The target is an EthD domain-containing protein from Sphingomonadaceae.

Target sequence: MLKAVVLLRRKNDLTVDQFIDHYENRHVPLVREVLPTIGRYVRNYLDHTSVSAGRQEGDAPTPYFDVITELWFEDDAAYQAFVAALSDPEVSRRLQEDEERFLDRSIVQTYPVREYVA

Starting nanobody, numbered sequentially along its chain: QVQLVESGGGLVQAGGSLRLSCAASGRGSSNANMGWFRQAPGKEREFVAAIIVIGDATYYADSVKGRFTISRDNAKNTVYLQMNSLKPEDTAVYYCAADHGLYLGRGSELYDYWGQGTQVTVSS

Predicted complex (target, then binder):
């Protein structure tokens, strides 16, 4: 099975609440419509109140992320269907246009991962 | 930020092969979806092939399927386009492009970073 994590930062003119509202109420339904074979689709919104308190002397501003999103495919068939859906230019266009409304696309990071569970 | 440098273009006879390279550098260059586009004189820039970071899925224009192969060497931070069975219609300037989005579009307007291009000329 294949899993990826995506580190995302909100567009600089959005509040955290506006970002979550768009992601959950606009982007997620779109993804489920056009990429229906993603098995688990999990958004982990970071709580900045704890982490941001660590800004200290000598620290350069570092890129931070507002959300860590998990994409998970149950099997190879689910992954291959996801690849096939993305080959449709209309699907890709719709997804990318919506991303531009709420993401800082210059800071997206995507990592395939190997998951270990105790 | 991301800088892209293409190489490997040249003159080749129809039926021949070339391998294009796109060396990527700069912040975030190893975590980007990568694509190849081409532009013939008097025509619009057109999509050729792309590779995305999720599972290294690849996409091809219908005109090149079965003849061209895109691949990525993460150790060298380089993307390749292997072009086989070349036709005079493949003559164009080939551009490497990069995008940090989650899902890769086929339209050139959706890519944020571009190389300078490398000329491929296929003689009949």
């Amino acid at each position: 099975m294949l899993k990826a994590v995506v580190l995302l930062r909100r567009k600089n003119d959005l509040t955290v609440d506006q970002f979550i509202d768009h992601y959950e109420n606009r982007h997620v339904p779109l993804v489920r419509e056009v990429l229906p074979t993603i098995g688990r689709y999990v958004r982990n919104y970071l709580d900045h109140t704890s982490v941001s308190a660590g800004r200290q002397e000598g620290d350069a501003p570092t890129p931070y992320f507002d959300v860590i999103t998990e994409l998970w495919f149950e099997d190879d068939a689910a992954y291959q269907a996801f690849v096939a859906a993305l080959s449709d230019p209309e699907v890709s266009r719709r997804l990318q246009e919506d991303e531009e409304r709420f993401l800082d696309r210059s800071i997206v990071q995507t990592y395939p991962v190997r998951e270990y569970v105790a | 930020q991301v800088q892209l440098v293409e190489s490997g273009g040249g003159l080749v006879q129809a039926g021949g092969s070339l391998r294009l390279s796109c060396a990527a550098s700069g912040r975030g260059s190893s975590n980007a979806n990568m694509g190849w586009f081409r532009q013939a004189p008097g025509k619009e820039r057109e999509f050729v092939a792309a590779i995305i970071v999720i599972g290294d899925a690849t996409y091809y224009a219908d005109s090149v399927k079965g003849r061209f192969t895109i691949s990525r060497d993460n150790a060298k931070n380089t993307v390749y386009l292997q072009m086989n069975s070349l036709k005079p219609e493949d003559t164009a300037v080939y551009y490497c492009a990069a995008d940090h989005g989650l899902y890769l579009g086929r339209g050139s307007e959706l890519y944020d970073y571009w190389g300078q291009g490398t000329q491929v000329t296929v003689s009949s």

All structures and binding outcomes here are a computer model's predictions, not measurements.

The first variant carries I54L and G55R in CDR2 and is a far poorer predicted binder than the starting design. Originally, the binder's I54 rests against target T110 and makes a backbone hydrogen bond to target Y79, while G55 grazes target L2 and Y79. The variant cannot be placed reliably, so its contacts are unknown. Arginine may be too large for the glycine's position, or leucine's different branching may fit badly. The starting design remains the incumbent.

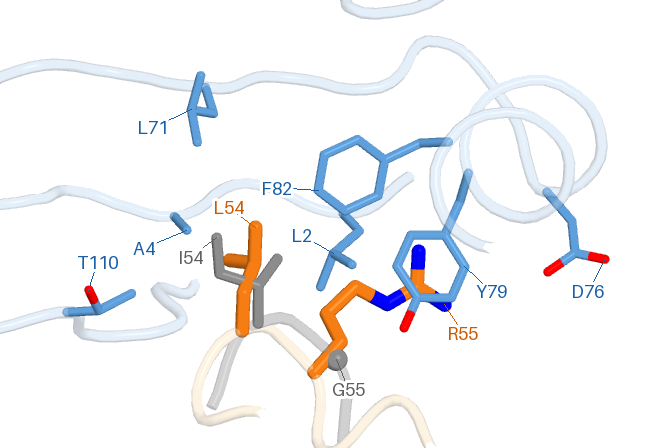
I54L and G55R overlaid on the earlier pose, with old side chains gray, new ones orange and target residues, including L2, Y79 and T110, blue. Dashes in these pictures mark polar contacts in a single prediction; some don't hold up in repeat predictions, and the text doesn't count them.

Next come L102W and L104A in CDR3, together predicted to boost binding greatly. Leucine at binder position 102 lies against target L71, whereas tryptophan reaches target V6, V31, L35, L71 and F82 and adds a backbone hydrogen bond to T110. Its broad ring appears to fill a hydrophobic pocket that leucine leaves partly empty. Binder position 104 loses its backbone bond to target S92. Elsewhere, the binder's G101 gains a backbone bond to target T110, and its D99 loses a salt bridge to target R105. Pocket filling is the likeliest explanation, though neither mutation is tested alone. Both carry forward.

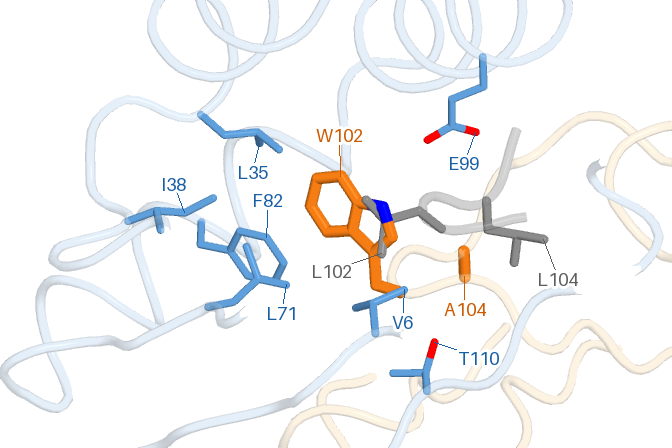
L102W and L104A, with target V6, L35, L71, F82 and T110.

Combining I52R with D99N is predicted to be strongly deleterious. Both binder residues make only glancing contact in the incumbent, I52 with target Y79 and F82, and D99 with target R105. No dependable structure emerges for the variant. A long, charged arginine may sit badly beside those aromatic rings, and asparagine removes a negative charge near the target's arginine. Neither mutation is kept.

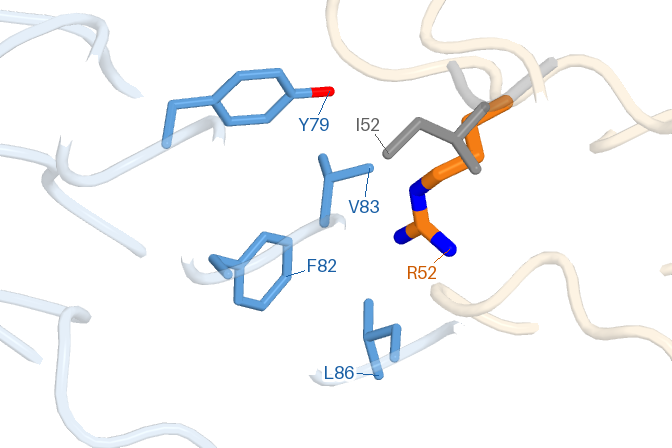
I52R, with target Y79, F82, V83 and L86.

With Y59K and Y103N, the nanobody is much less likely to bind, by the model. The incumbent's Y103 lies against target L86, S92, L95 and E99, hydrogen bonding to E99 and the backbone of Q96. The shorter asparagine only skims target L86 and S92, and the binder's H100 and G101 lose their backbone bonds to target T110. Lysine at binder position 59 gains contact with target V83 and a hydrogen bond to S87, which apparently cannot offset these losses. The incumbent stands.

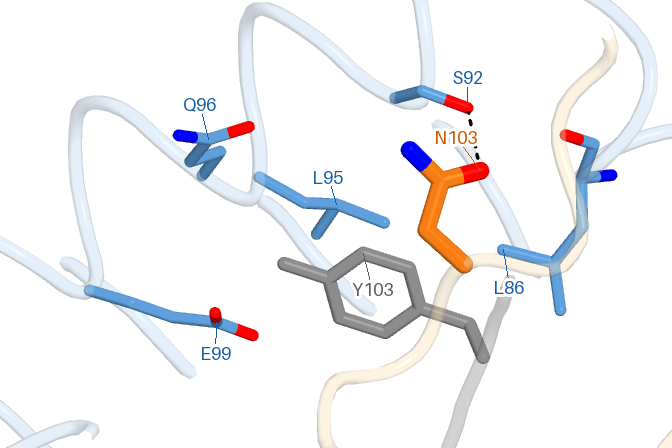
Y103N, with target L86, S92, L95, Q96 and E99.

G55D paired with L110Y is predicted to be very harmful. In the incumbent, G55 bonds through its backbone to target Y79, and L110 in CDR3 leans on target Q96. The model finds no convincing arrangement for the variant. Glycine permits backbone shapes that other residues resist, so aspartate may distort CDR2, though the bulky tyrosine could also be responsible. Both mutations are dropped.

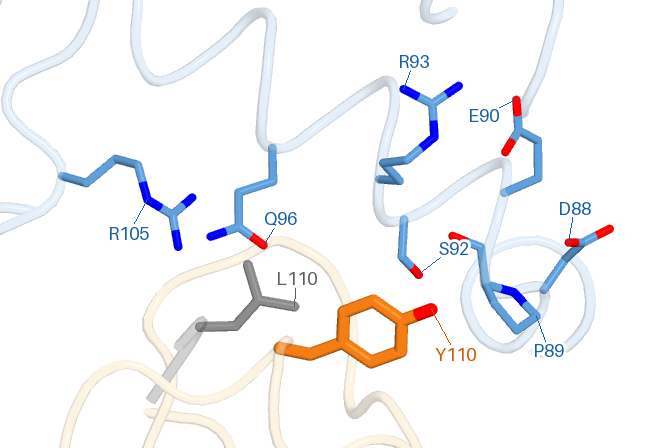
L110Y, with target residues including S92, R93, Q96 and R105.

A variant combining I52L, V53R, A57P and L110Y is a much poorer predicted binder. The incumbent's V53 touches target T110 and P112, while its A57 nestles against target Y79 and V83 and makes a backbone hydrogen bond to Y79. Proline restricts the backbone and lacks an amide hydrogen, so it could upset this arrangement. With four mutations and no trustworthy structure, however, the cause cannot be assigned. The incumbent is unchanged.

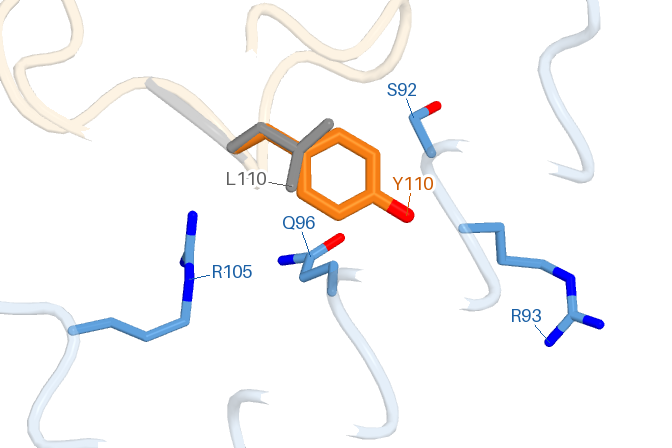
L110Y overlaid on the earlier pose, with target S92, R93, Q96 and R105.

The pair A57V and D112N is predicted to diminish binding sharply. The binder's A57 is already close against target Y79 and V83, where a branched valine may not fit. Its D112 only brushes target R105, but opposite charges attract at a distance, and asparagine would forfeit that attraction. Both explanations are tentative because the variant's placement is uncertain, and the pair is discarded.

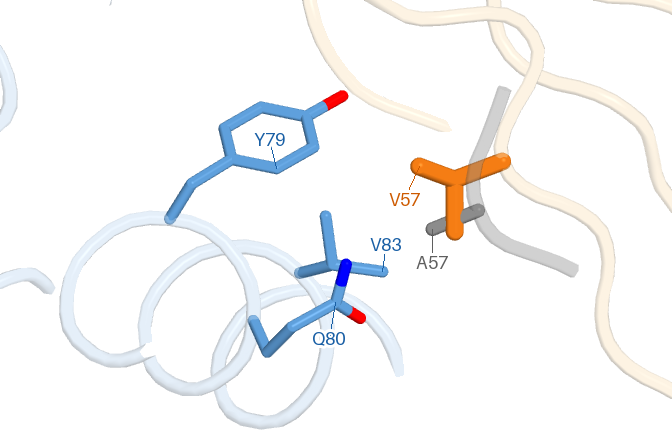
A57V, with target Y79, Q80 and V83.

Y59M together with L110D is predicted to be beneficial. At binder position 59, a tyrosine that scarcely reaches target S87 gives way to a flexible methionine that settles against target L86. At binder position 110, leucine's contact with target Q96 is replaced by hydrogen bonds from aspartate to target S92 and Q96. Each new side chain seems to suit its surroundings, one hydrophobic and the other polar, so either could contribute. The binder's W102 also gains contact with target I38. This variant becomes the incumbent.

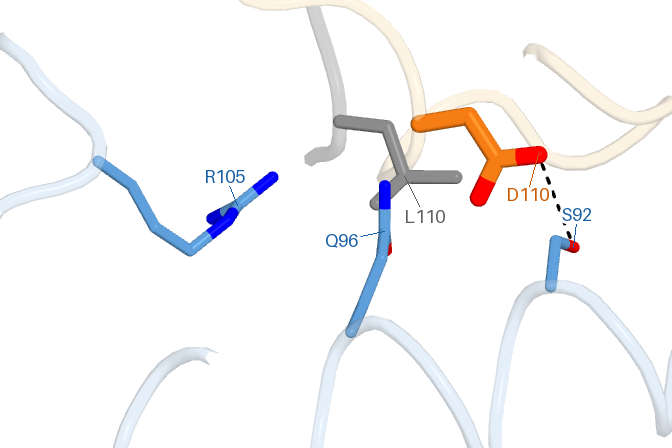
L110D, with target S92, Q96 and R105.

Introducing Y103T and R106S into CDR3 makes binding far less likely, by the model. Threonine keeps the tyrosine's contacts with target F82 and L86 but loses those with S92, L95, Q96 and E99, including the hydrogen bond to E99. Serine makes only faint contact where the binder's arginine lay against target S87. The shorter side chains probably leave too much of this helical surface uncovered, and neither is retained.

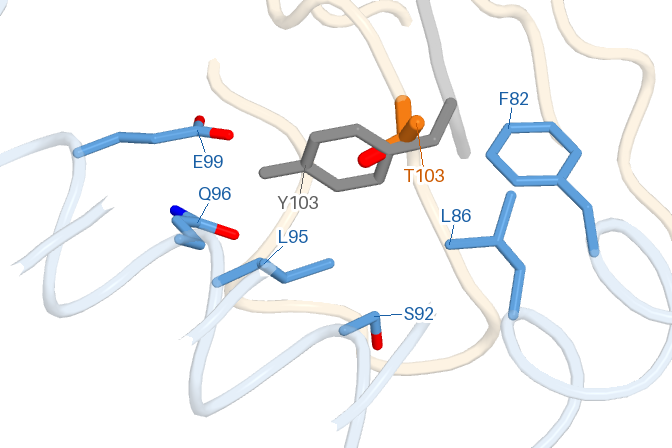
Y103T, with target F82, L86, S92, L95, Q96 and E99.

The mutations I54V and E109Q yield a better predicted binder. Valine preserves the isoleucine's contacts with target L2 and A4 and its backbone bond to target Y79. Binder position 109 merely trades a faint contact with target Q96 for one with R93. Elsewhere, the binder's I52 gains contact with target V83, and its R106 bonds to the backbone of target S87. Contacts at the mutated positions do not explain the improvement. Both mutations join the incumbent.

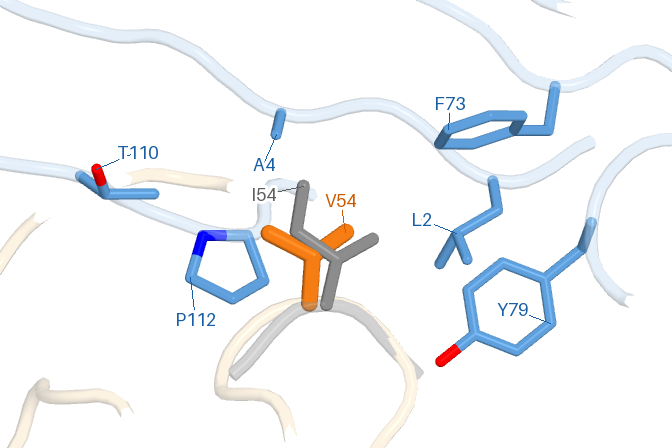
I54V, with target residues including L2, A4, F73 and Y79.

Taken together, N31T, V54K, D56S and D112K are predicted to be highly deleterious. The incumbent's N31, in CDR1, touches target Y111, its V54 meets target L2 and A4, and its D112 now forms a salt bridge with target R105. The variant has no reliable structure, but both lysines are plausible culprits. One would bring a charge onto a hydrophobic patch, and the other would turn attraction to the arginine into repulsion. The incumbent stays.

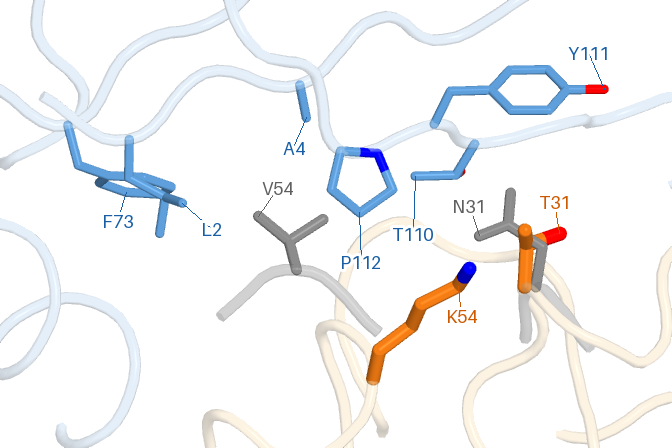
V54K and N31T overlaid on the earlier pose, with target L2, A4, T110 and Y111.

V53Y with G107A gives a far poorer predicted binder. The incumbent's V53 sits against target T110 and P112, while its G107 has no lasting contact with the target. The model cannot settle on a placement for the variant. Tyrosine may crowd the target's strand, or alanine may alter the shape of CDR3 without touching the target at all. Neither carries forward.

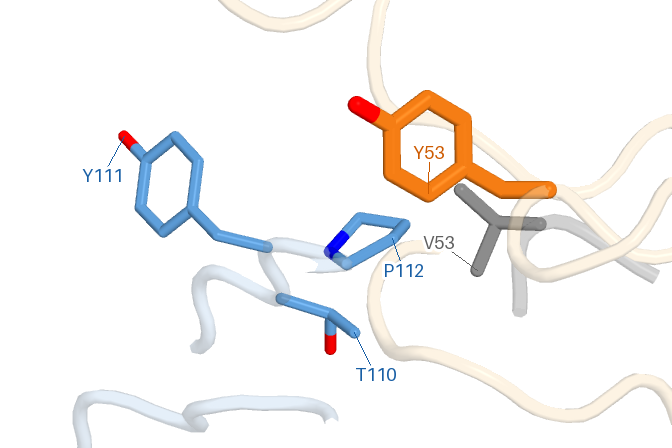
V53Y overlaid on the earlier pose, with target T110, Y111 and P112.

The set D56G, H100R, G101R and D110N is predicted to be helpful. Binder positions 100 and 101 keep their backbone bonds to target T110 while their new side chains reach further. R100 hydrogen bonds to the backbone of target V108, and R101 bonds to target Q96 and forms a salt bridge with target E99, although it also approaches the positive charge of target R105. The binder's G56 makes a backbone bond to target Y79, which aspartate only grazed, and its N110 maintains hydrogen bonding to target S92 and Q96. The added polar contacts plausibly outweigh the repulsion, but no single mutation can be credited. All four enter the incumbent.

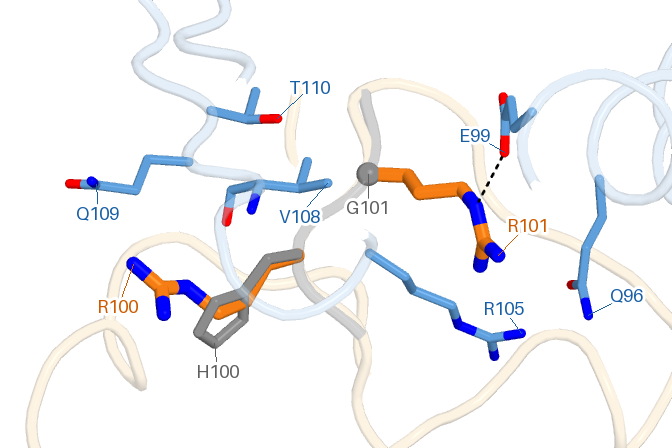
G101R and H100R, with target Q96, E99, R105, V108 and T110.

In CDR2, G55T and A57N are predicted to diminish binding severely. The incumbent's G55 lies at the edge of target L2 and Y79, and its A57 still holds against target Y79 and V83. The variant's contacts cannot be read with confidence. As with earlier replacements at these positions, larger side chains may keep the loop's backbone from approaching target Y79. The incumbent holds.

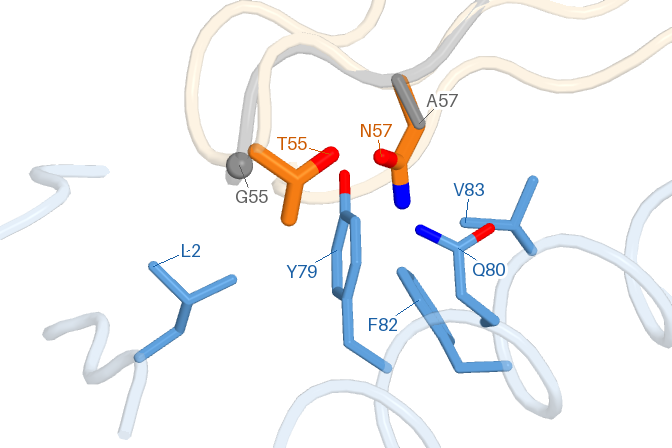
A57N and G55T overlaid on the earlier pose, with target L2, Y79, F82 and V83.

A variant bearing R100V and N110I is much less likely to bind, by the model. In the incumbent, the R100 side chain bonds to the backbone of target V108, and N110 bonds to target S92 and Q96. Valine and isoleucine side chains cannot form hydrogen bonds, which may explain the result, although there is no dependable structure to confirm it. Both mutations are set aside.

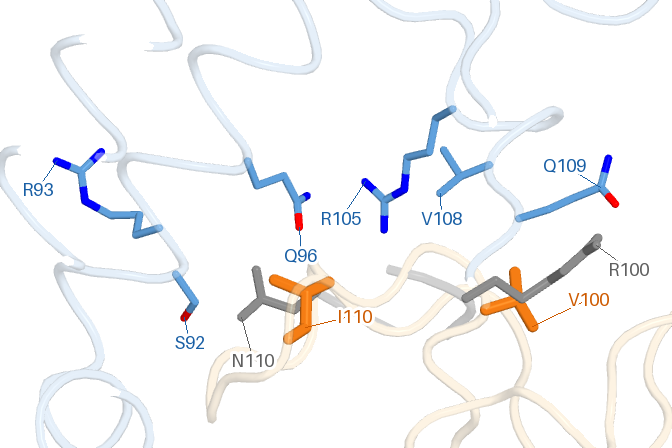
N110I and R100V overlaid on the earlier pose, with target S92, Q96, R105 and V108.

The best design overall carries I54V, D56G, Y59M, H100R, G101R, L102W, L104A, E109Q and L110N relative to the start. It is a far better predicted binder than the starting nanobody, and its interface is modelled with confidence.

Final sequence: QVQLVESGGGLVQAGGSLRLSCAASGRGSSNANMGWFRQAPGKEREFVAAIIVVGGATMYADSVKGRFTISRDNAKNTVYLQMNSLKPEDTAVYYCAADRRWYAGRGSQNYDYWGQGTQVTVSS

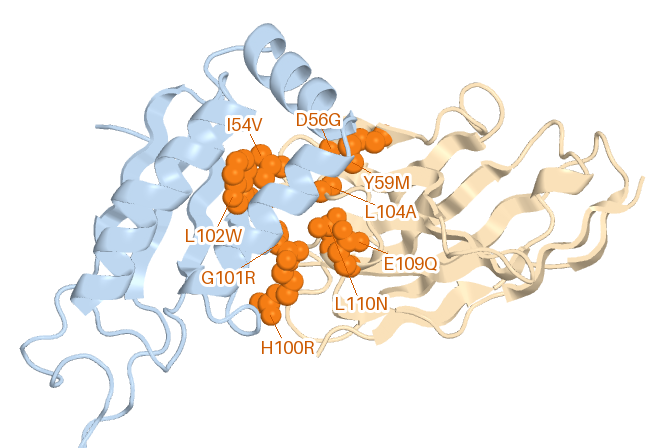
The final complex, with the target pale blue, the binder pale orange and side chains that differ from the start as orange spheres.

The predictions favor an interface carried by CDR3 and CDR2, though each position's preference is inferred from mutations made in groups. In CDR3, they favor two large aromatic residues: tryptophan at 102 for the pocket lined by target V6, V31, L35, I38, L71 and F82, and tyrosine at 103 to span target F82, L86, L95 and E99. Around these, they favor polar side chains. Arginines at binder positions 100 and 101 reach target V108, Q96 and E99 while their backbones bond to target T110. Asparagine or aspartate at binder position 110 suits target S92 and Q96, and aspartate at 112 pairs with target R105.

In CDR2, the predictions favor modest hydrophobic side chains: isoleucine at 52 against target F82 and V83, valines at 53 and 54 against target P112 and A4, and methionine at 59 against target L86. Glycines at binder positions 55 and 56 and alanine at 57 appear to let the backbone lie close to target Y79. The changes to avoid in the binder, each seen only alongside other mutations in much poorer predicted binders, are bulky or positively charged replacements at 52 to 54, anything larger at 55 or 57, a short side chain at 103, valine at 100, tyrosine or isoleucine at 110, and loss of the negative charge at 112.